Substitutions in a minibinder against flagellar assembly factor FliW

The target is flagellar assembly factor FliW from Planococcaceae.

Target sequence: MNTTFQLPEGLLGFEDIQELTLTPVDVPFDATFYELQSSEVGIGFIAVDPFKIESSYKVALDEDTLEKLEVEASEDVIVLSLVTLKKSLDTSTTNLKAPLIFNLRTKKAIQWVHTSTDFSVKHPLKGDA

Starting binder sequence: NYGVDLSDEQAKALFREAQPNAPEVEVLGIEYEPGPGDTVDVSIRFESQYDTAFVFRTRVKKQ

A model of the two together, with the target as the first chain:
């Protein structure tokens, strides 16, 4: 299964990317991963559910973002954070500072940046281990 | 590498040609797969100056 979302503002540093297709990836990890692919520009990303990576993770979307995404119910929203994949998951990181917010109902998405300093751009996928 | 062996600078040049307004990048890795005919499919893992990792996929002819 795959689902394509529109990103009218693109991504930070990739403002020309205006569509991403999400495909779930089955990995043996206690978190859900996705491949994000823009066929128009030949660029792909890996992303993960950040709430499974950091238990204190929280996202409080501002009114402007809710309006841009046309959010009507919280259950329509998926939050994913981009992954920098290294040779193993043990050394890989995810950007908790600037997650992507997807609205499953409207098929719109935006990259949203935390204003707090609580969350790292290079947060390990694995804590201790 | 199927007759293709890109330097980091050559990989960045391929990306810049395809995406001239894109951010500065560093190469994290380059992978090769055989493509149709005399081509090679290249997947270049980049990290942008904004700490965003991504894969750029392109196709090059054997040299």
């Amino acid at each position: 299964m795959n689902t394509t979302f529109q990103l009218p503002e693109g991504l930070l540093g990739f403002e020309d990317i205006q569509e991403l297709t999400l495909t779930p990836v089955d990995v043996p990890f206690d978190a859900t991963f996705y491949e994000l692919q823009s066929s128009e520009v030949g660029i792909g990303f890996i992303a993960v559910d950040p709430f499974k990576i950091e238990s204190s993770y929280k996202v409080a979307l501002d009114e402007d973002t809710l309006e841009k995404l046309e959010v009507e119910a919280s259950e329509d929203v998926i939050v994913l954070s981009l992954v920098t994949l290294k040779k193993s998951l043990d050394t890989s990181t995810t950007n908790l500072k600037a997650p992507l917010i997807f609205n499953l109902r409207t098929k719109k998405a935006i990259q949203w940046v935390h204003t707090s300093t609580d969350f790292s751009v290079k947060h390990p996928l694995k804590g201790d281990a | 590498n199927y007759g293709v062996d890109l330097s980091d600078e050559q990989a960045k040049a391929l990306f810049r040609e395809a995406q001239p307004n894109a951010p500065e990048v560093e190469v994290l890795g380059i992978e090769y797969e055989p493509g149709p005919g005399d081509t090679v499919d290249v997947s270049i893992r980049f990290e942008s100056q904004y700490d965003t990792a991504f894969v750029f996929r392109t196709r090059v002819k054997k040299q």

Every structure and binding effect described here is a computed prediction, and none has been measured.

1. Problem: Arg57, on the binder's third strand, forms a salt bridge with target Glu35 and hydrogen-bonds to Gln37, while its backbone pairs with target Gly42. Is valine in place of Arg57 predicted to hurt binding? Solution: Yes, predicted binding suffers, and the starting sequence remains the working design. The mutant cannot be placed reliably on the target. Valine is short and uncharged, so the likely cost is the loss of arginine's polar side-chain contacts.

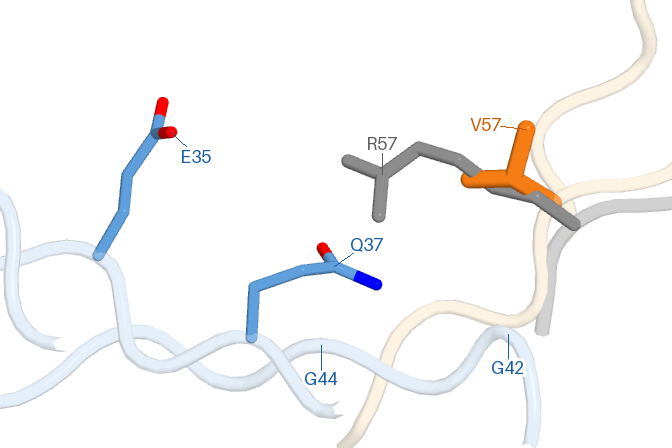
Valine in place of binder Arg57, with the old side chain in gray, the new one in orange, and target Glu35, Gln37, Gly42 and Gly44 in blue. Throughout, dashed lines are the polar contacts of just the one model drawn; the text counts only contacts that most of the models share.

2. Problem: Suppose the binder has phenylalanine in place of Leu28, which makes no lasting target contact, and leucine in place of Asp51, which rests against target Val121 and forms a salt bridge with Lys122. What happens to binding? Solution: It is predicted to weaken, and neither substitution is kept. No convincing bound arrangement emerges. Losing the charge pair is a plausible cause, though the effect of binder Phe28 cannot be separated from it.

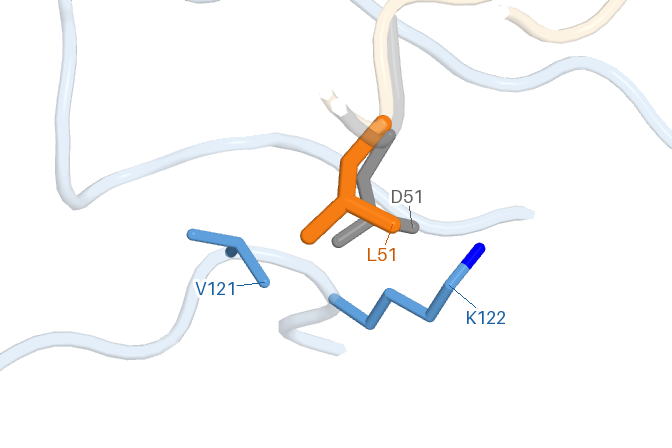
Leucine in place of binder Asp51, with target Val121 and Lys122.

3. Problem: Phe54, on the binder's third strand, lies against target Phe14, Ile43 and Phe45. With glutamate in place of Phe54, would you call the result a stronger or weaker binder? Solution: Much weaker, by prediction, so Phe54 stays. The mutant's position on the target is uncertain. Glutamate probably fails because burying a charge among hydrophobic side chains strips away its water and offers no partner in return.

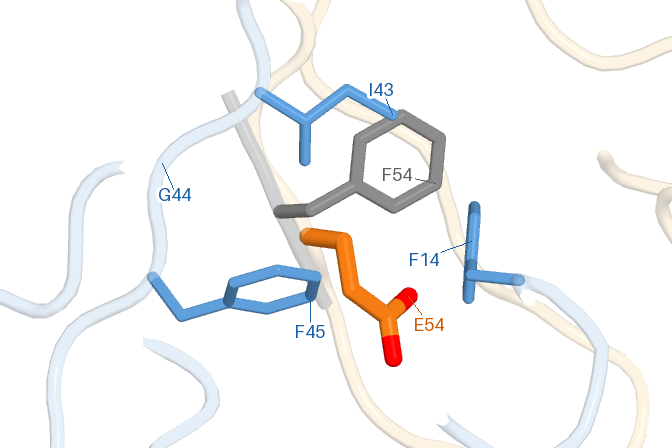
Glutamate in place of binder Phe54, with target Phe14, Ile43, Gly44 and Phe45.

4. Problem: Binder Val55, on the same strand, meets target Gly44 only through backbone hydrogen bonding. Assess whether histidine in place of Val55 is likely to gain or lose affinity. Solution: It is predicted to gain affinity, and His55 enters the working design. Histidine keeps the backbone pairing, hydrogen-bonds to target Glu35, Gln37 and the Gly44 backbone, and fits against Glu35, Gly44 and Phe45. A ring that can both pack and hydrogen-bond seems to suit this partly polar site, even though binder Pro23 loses touch with target Gly13.

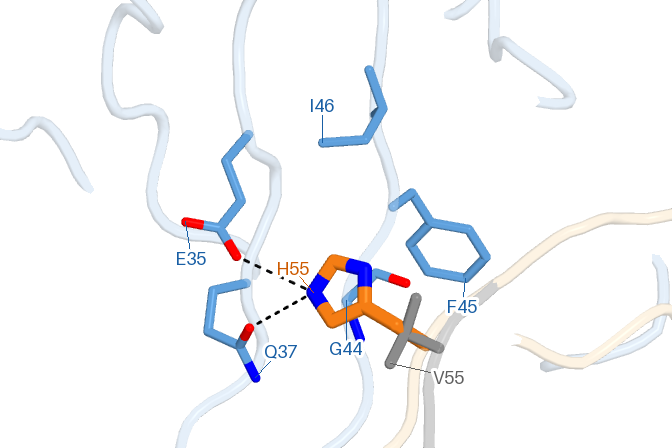
Histidine in place of binder Val55, with target Glu35, Gln37, Gly44, Phe45 and Ile46.

5. Problem: Binder Leu28 grazes target Thr84 and Leu85, while binder Phe54 covers target Phe14, Ile43 and Phe45. Classify isoleucine in place of Leu28 plus tyrosine in place of Phe54 as affinity-enhancing, affinity-reducing or neutral. Solution: Neutral in the prediction, and the working design is unchanged. Both new residues keep the old contacts, probably because each resembles its predecessor. Elsewhere, gains and losses may balance: for example, binder Asn21 gains a hydrogen bond to target Asp16, while binder His55 loses target Glu35.

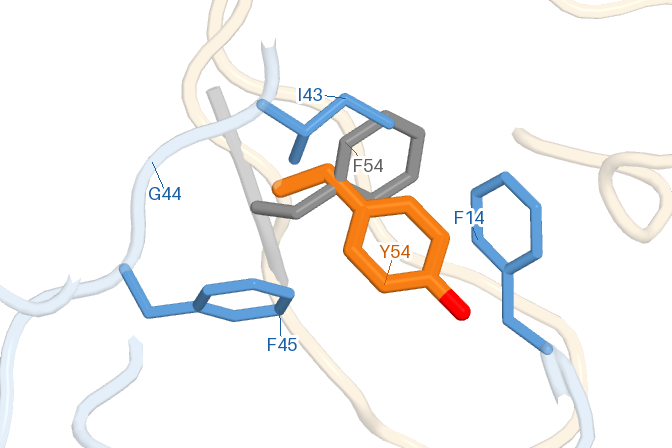
Tyrosine in place of binder Phe54, with target Phe14, Ile43, Gly44 and Phe45.

6. Problem: Gln19, in a binder loop, only brushes target Val41, and Ser43, on the binder's second strand, has no consistent target partner. Does tyrosine in place of Gln19, with threonine in place of Ser43, hurt binding? Solution: No, the pair is predicted to help, and both are carried forward. Tyr19 settles against target Phe14 and Ile43, and binder Pro23 gains contact with that same Phe14. Thr43 still has no partner, so aromatic packing on the hydrophobic patch is the likelier explanation, although neither substitution is tested alone.

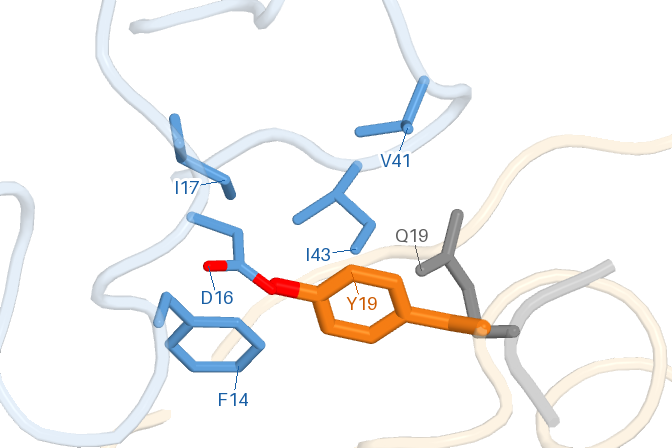
Tyrosine in place of binder Gln19, with target Phe14, Asp16, Ile17, Val41 and Ile43.

7. Problem: Suppose the binder has leucine in place of Phe15 and lysine in place of Arg57. Phe15 reaches from the helix to target Ile43, and Arg57 engages target Glu35, Gln37 and Gly42. What happens to binding? Solution: It is expected to improve, and both join the working design. Leu15 still touches Ile43, while Lys57 keeps the Glu35 salt bridge and Gly42 backbone pairing but gives up Gln37. These contacts do not explain the gain, and either substitution could be responsible.

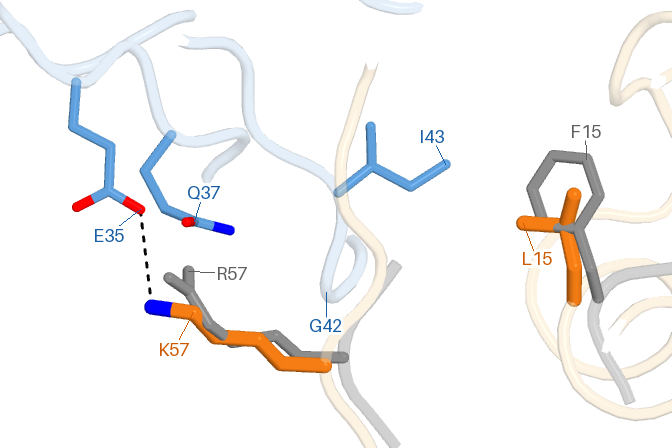
Lysine in place of binder Arg57 and leucine in place of binder Phe15, with target Glu35, Gln37, Gly42 and Ile43.

8. Problem: Ala18, in the binder's helix, lightly touches target Val41, and binder Pro36 has no regular target contact. With arginine in place of Ala18 and glutamate in place of Pro36, is the binder stronger or weaker? Solution: Weaker, as modelled, and both are dropped. Arg18 leans on Val41 and hydrogen-bonds to the backbone of target Ser39 and Glu40, while binder Tyr50 loses target Leu12. The added bonds may not repay the cost of immobilizing a flexible arginine, or removing the proline may unsettle the binder.

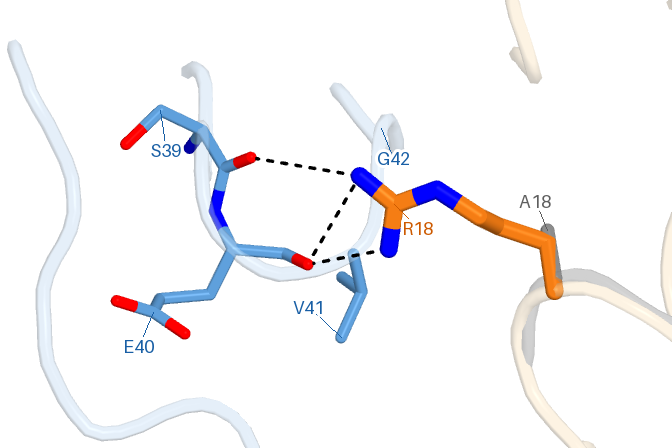
Arginine in place of binder Ala18, with target Ser39, Glu40, Val41 and Gly42.

9. Problem: Binder Tyr19 now spreads across target Phe14, Asp16, Ile17 and Ile43. Assess whether isoleucine in place of Tyr19 is likely to gain or lose affinity. Solution: It is predicted to lose affinity, so Tyr19 stays. Ile19 reaches only target Val41 and Ile43. Binder Leu15 also parts from Ile43, and binder Asn21 from Asp16. The shorter, branched side chain apparently cannot cover the surface that the ring spans.

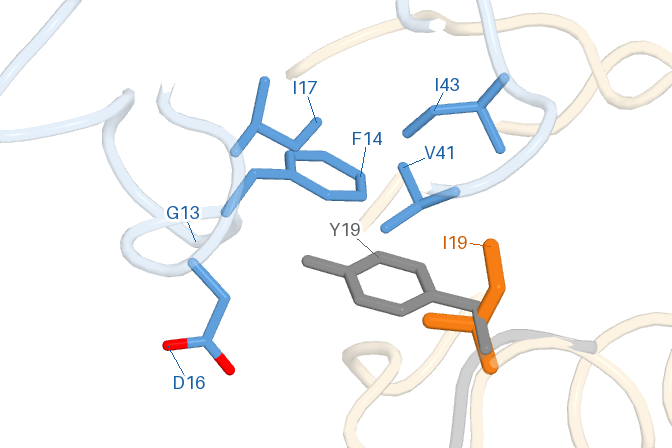
Isoleucine in place of binder Tyr19, with target Gly13, Phe14, Asp16, Ile17, Val41 and Ile43.

10. Problem: Asp5 sits in a binder loop with no persistent target contact. Classify serine in place of Asp5 as affinity-enhancing, affinity-reducing or neutral. Solution: The computed effect is neutral, and the substitution is not kept. Ser5 also stays clear of the target, which probably explains the result, although binder Phe56 loses contact with target Gly42.

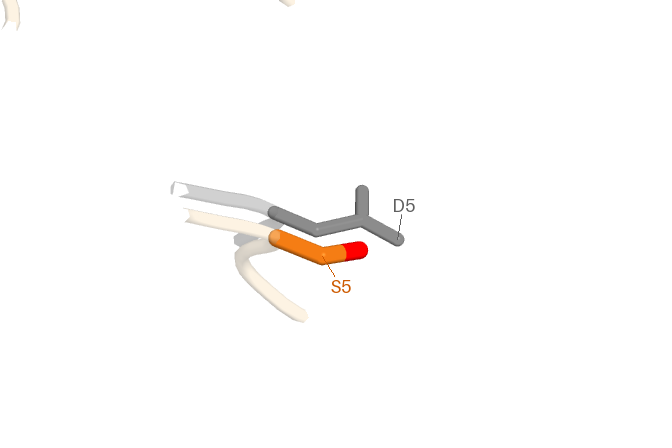
Serine in place of binder Asp5, with no target residue near enough to be drawn.

11. Problem: Binder Leu15 rests on target Ile43, and binder Leu28 skims target Thr84, Leu85 and Lys86. Does tyrosine in place of Leu15, with alanine in place of Leu28, hurt binding? Solution: Yes, predicted binding suffers badly, and both leucines stay. Tyr15 only grazes target Phe14 and Ile43, and Ala28 holds no contact. Binder Glu47 gains a salt bridge to target Lys86, but binder Tyr19 loses target Phe14, Asp16 and Ile17. A bulky, polar-tipped residue at 15 may displace Tyr19, though trimming Leu28 could also contribute.

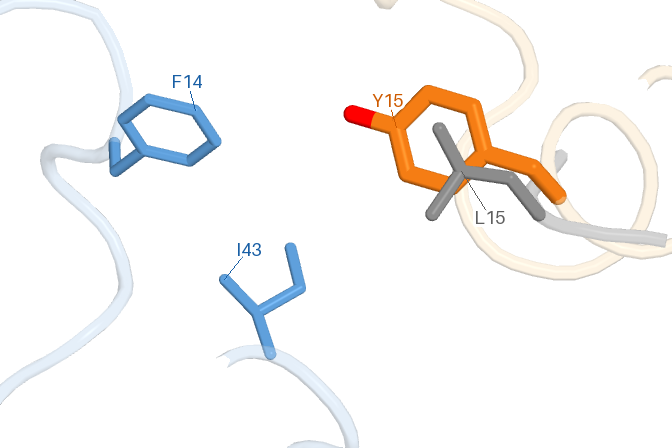
Tyrosine in place of binder Leu15, with target Phe14 and Ile43.

12. Problem: Suppose the binder has tryptophan in place of Pro23, a loop residue lying on target Phe14, and glutamate in place of Lys57, the salt-bridge partner of target Glu35. What happens to binding? Solution: It is predicted to weaken sharply, and neither is kept. Trp23 still meets Phe14 and Glu57 keeps its backbone pairing, but a negative charge now faces Glu35. Binder Tyr19 trades target Phe14 and Ile17 for Val41, and binder Leu15 loses target Ile43. Charge repulsion is a likely cause, perhaps compounded by the bulky tryptophan.

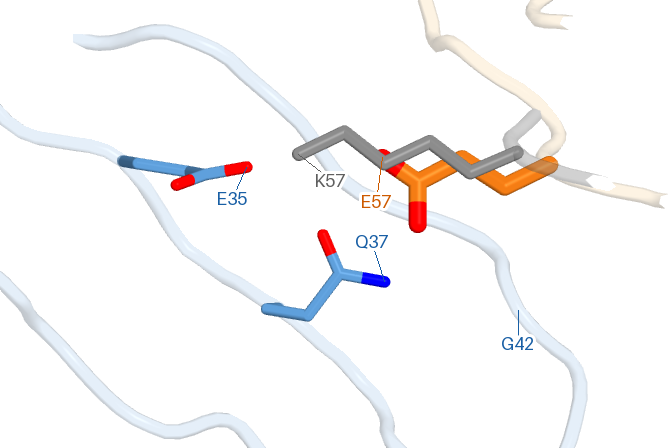
Glutamate in place of binder Lys57, with target Glu35, Gln37 and Gly42.

13. Problem: Binder Tyr19 covers target Phe14, Asp16, Ile17 and Ile43, while binder His55 hydrogen-bonds to target Glu35 and Gly44 and lies against Phe45 and Ile46. With phenylalanine in place of Tyr19 and asparagine in place of His55, is the binder stronger or weaker? Solution: Far weaker, by prediction, so the working design stands. Phe19 keeps tyrosine's contacts, but Asn55 holds only Gly44, and binder Leu15 slips off Ile43. This points toward the missing histidine ring, without excluding a role for the tyrosine hydroxyl.

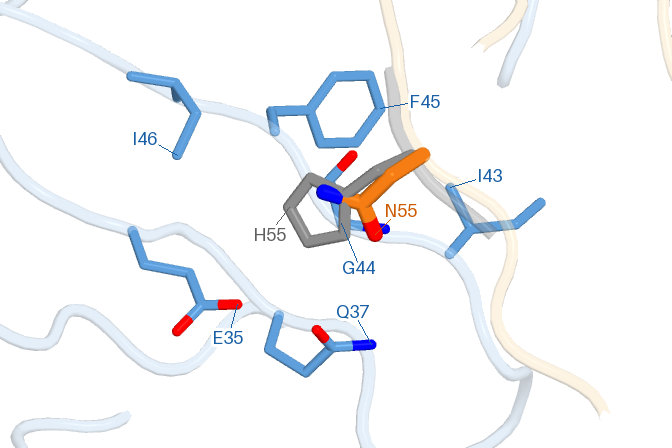
Asparagine in place of binder His55, with target Glu35, Gln37, Ile43, Gly44, Phe45 and Ile46.

14. Problem: Binder Leu15 touches target Ile43, and Arg45, on the binder's second strand, hydrogen-bonds to the backbone of target Leu85. Assess whether tryptophan in place of Leu15 plus lysine in place of Arg45 is likely to gain or lose affinity. Solution: A large loss is predicted, and both are discarded. Trp15 still reaches Ile43, but Lys45 misses Leu85, and binder Tyr19 shifts from target Phe14, Asp16 and Ile17 to Val41. Crowding by the large ring, the lost hydrogen bond, or both could be responsible.

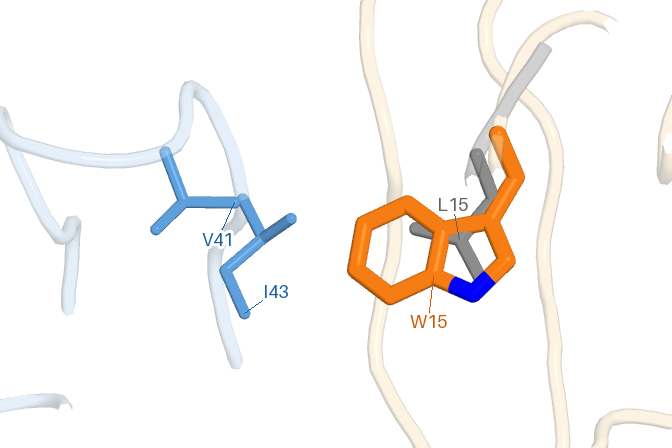
Tryptophan in place of binder Leu15, with target Val41 and Ile43.

15. Problem: Binder Tyr19 spans the patch around target Phe14, and binder His55 engages target Glu35 and Gly44 through Ile46. Classify glutamine in place of Tyr19 plus threonine in place of His55 as affinity-enhancing, affinity-reducing or neutral. Solution: Strongly affinity-reducing, as computed, and neither is kept. Gln19 touches only target Val41, and Thr55 retains just its hydrogen bonding to Gly44. New polar contacts with target Thr84 and Lys86 form elsewhere, but they seem unable to replace the packing of both rings.

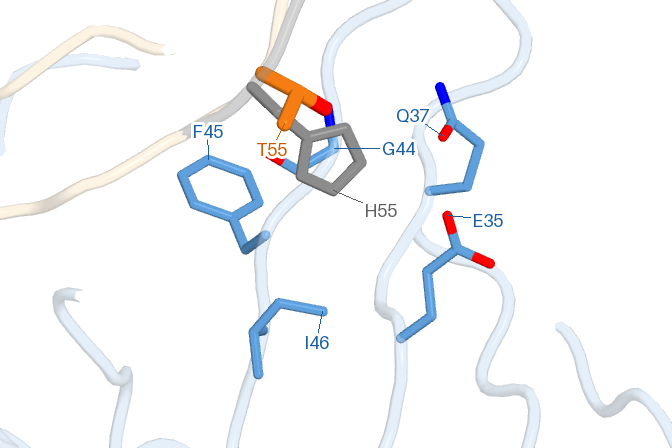
Threonine in place of binder His55, with target Glu35, Gln37, Gly44, Phe45 and Ile46.

16. Problem: Binder Ala18 makes only glancing contact with target Val41. Does tryptophan in place of Ala18 hurt binding? Solution: Yes, modelled binding suffers, and Ala18 stays. Despite its size, Trp18 merely brushes Val41. Binder Tyr19 picks up Val41, while binder Leu15, Asn21 and Tyr50 lose target Ile43, Asp16 and Leu12, respectively. Bulk may be unwelcome here, as the arginine mutant also suggests, but the contacts give no firm reason.

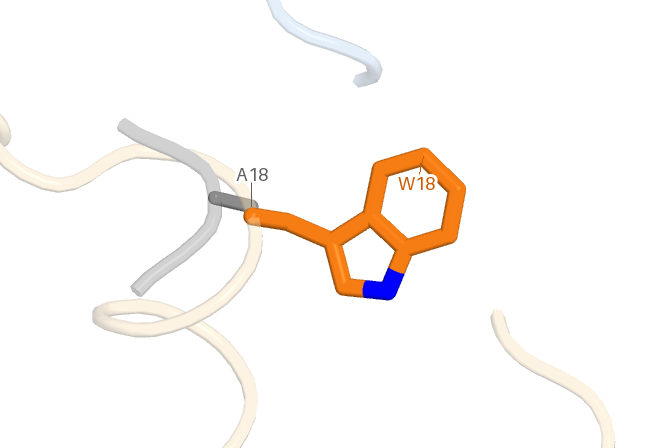
Tryptophan in place of binder Ala18, with no target residue near enough to be drawn.

17. Problem: Suppose the binder has isoleucine in place of Glu47, a second-strand residue that forms a salt bridge with target Lys122. What happens to binding? Solution: Little change is predicted, and the working design keeps Glu47. Ile47 just skims target Thr84. The bridge may be dispensable because binder Asp51 also pairs with Lys122. Binder Leu15, Asn21 and Tyr50 lose the same contacts as in the previous mutant, so those losses alone need not weaken predicted binding.

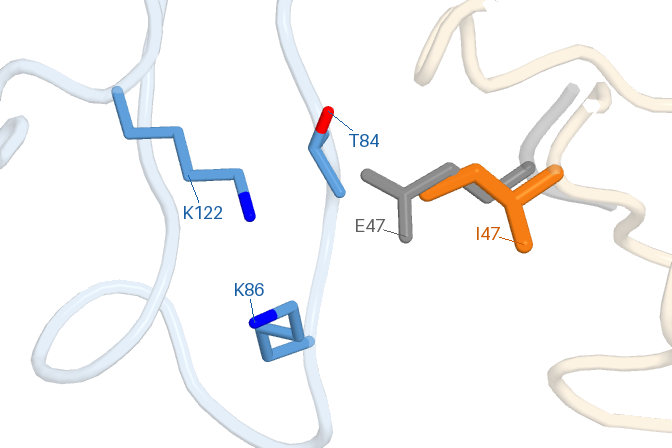
Isoleucine in place of binder Glu47, with target Thr84, Lys86 and Lys122.

18. Problem: Binder Phe54 sits among target Phe14, Ile43 and Phe45, and binder Phe56 lies over target Gly42. With leucine in place of Phe54 and methionine in place of Phe56, is the binder stronger or weaker? Solution: Neither; predicted binding is comparable, and the pair is not adopted. Leu54 reaches the same hydrophobic partners, while Met56 has only faint contact with Gly42. Taken with the tyrosine and glutamate mutants, this suggests that position 54 needs hydrophobic bulk more than an aromatic ring.

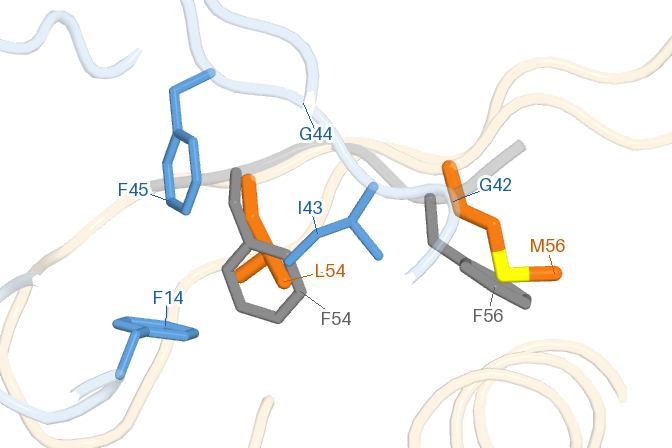
Leucine in place of binder Phe54 and methionine in place of binder Phe56, with target Phe14, Gly42, Ile43, Gly44 and Phe45.

19. Problem: Binder Tyr19 contacts target Phe14, Asp16, Ile17 and Ile43, and binder Glu47 pairs with target Lys122. Classify isoleucine in place of Tyr19 plus tyrosine in place of Glu47 as affinity-enhancing, affinity-reducing or neutral. Solution: Affinity-reducing in the prediction, and neither is kept. Ile19 touches only target Val41, and Tyr47 exchanges the salt bridge for packing against target Thr84 and Lys122. Since Ile19 alone also lowers predicted affinity, losing the ring at 19 is the likelier cause.

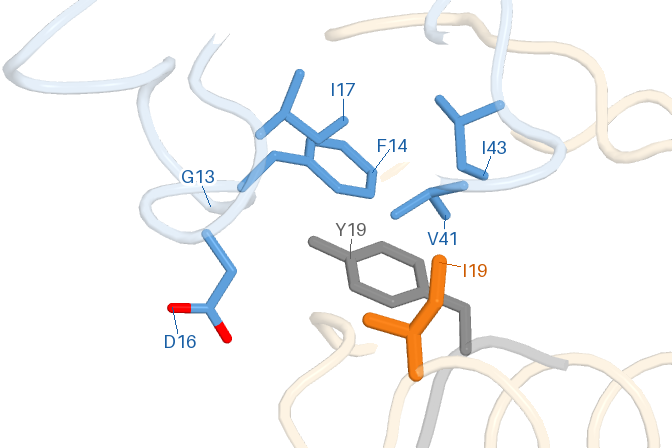
Isoleucine in place of binder Tyr19, with target Gly13, Phe14, Asp16, Ile17, Val41 and Ile43.

The best design overall is mutant 7, which carries Leu15, Tyr19, Thr43, His55 and Lys57 and is predicted to bind far better than the start, with a confidently modelled interface.

Final binder sequence: NYGVDLSDEQAKALLREAYPNAPEVEVLGIEYEPGPGDTVDVTIRFESQYDTAFHFKTRVKKQ

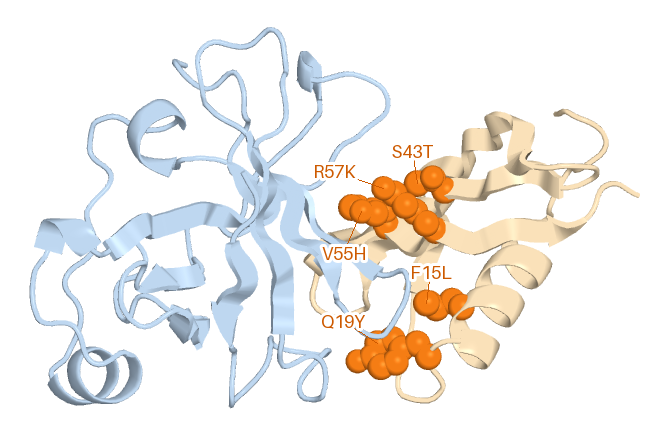
The whole final complex, with the target in pale blue, the binder in pale orange and the side chains that differ from the start as orange spheres.

The predictions favor a binder whose third strand pairs with the backbone of target Gly42 and Gly44. Along that strand, they favor a sizeable hydrophobic residue at 54 against target Phe14, Ile43 and Phe45, histidine at 55 for both packing and hydrogen bonding, and a positive charge at 57 facing target Glu35. Binder Asp51, opposite target Lys122, appears worth keeping, though it is never changed alone. Binder Glu47 and Asp5 each tolerate the substitution tried alone there.

Beside the strand, the predictions favor tyrosine at binder position 19, spanning target Phe14, Asp16, Ile17 and Ile43, with compact Leu15 and Ala18 in the binder's helix. They argue most directly against glutamate at 54, valine at 57, isoleucine at 19 and tryptophan at 18. On the less certain evidence of paired substitutions, they also favor avoiding a negative charge at 57, smaller polar residues at 55, and tyrosine or tryptophan at 15.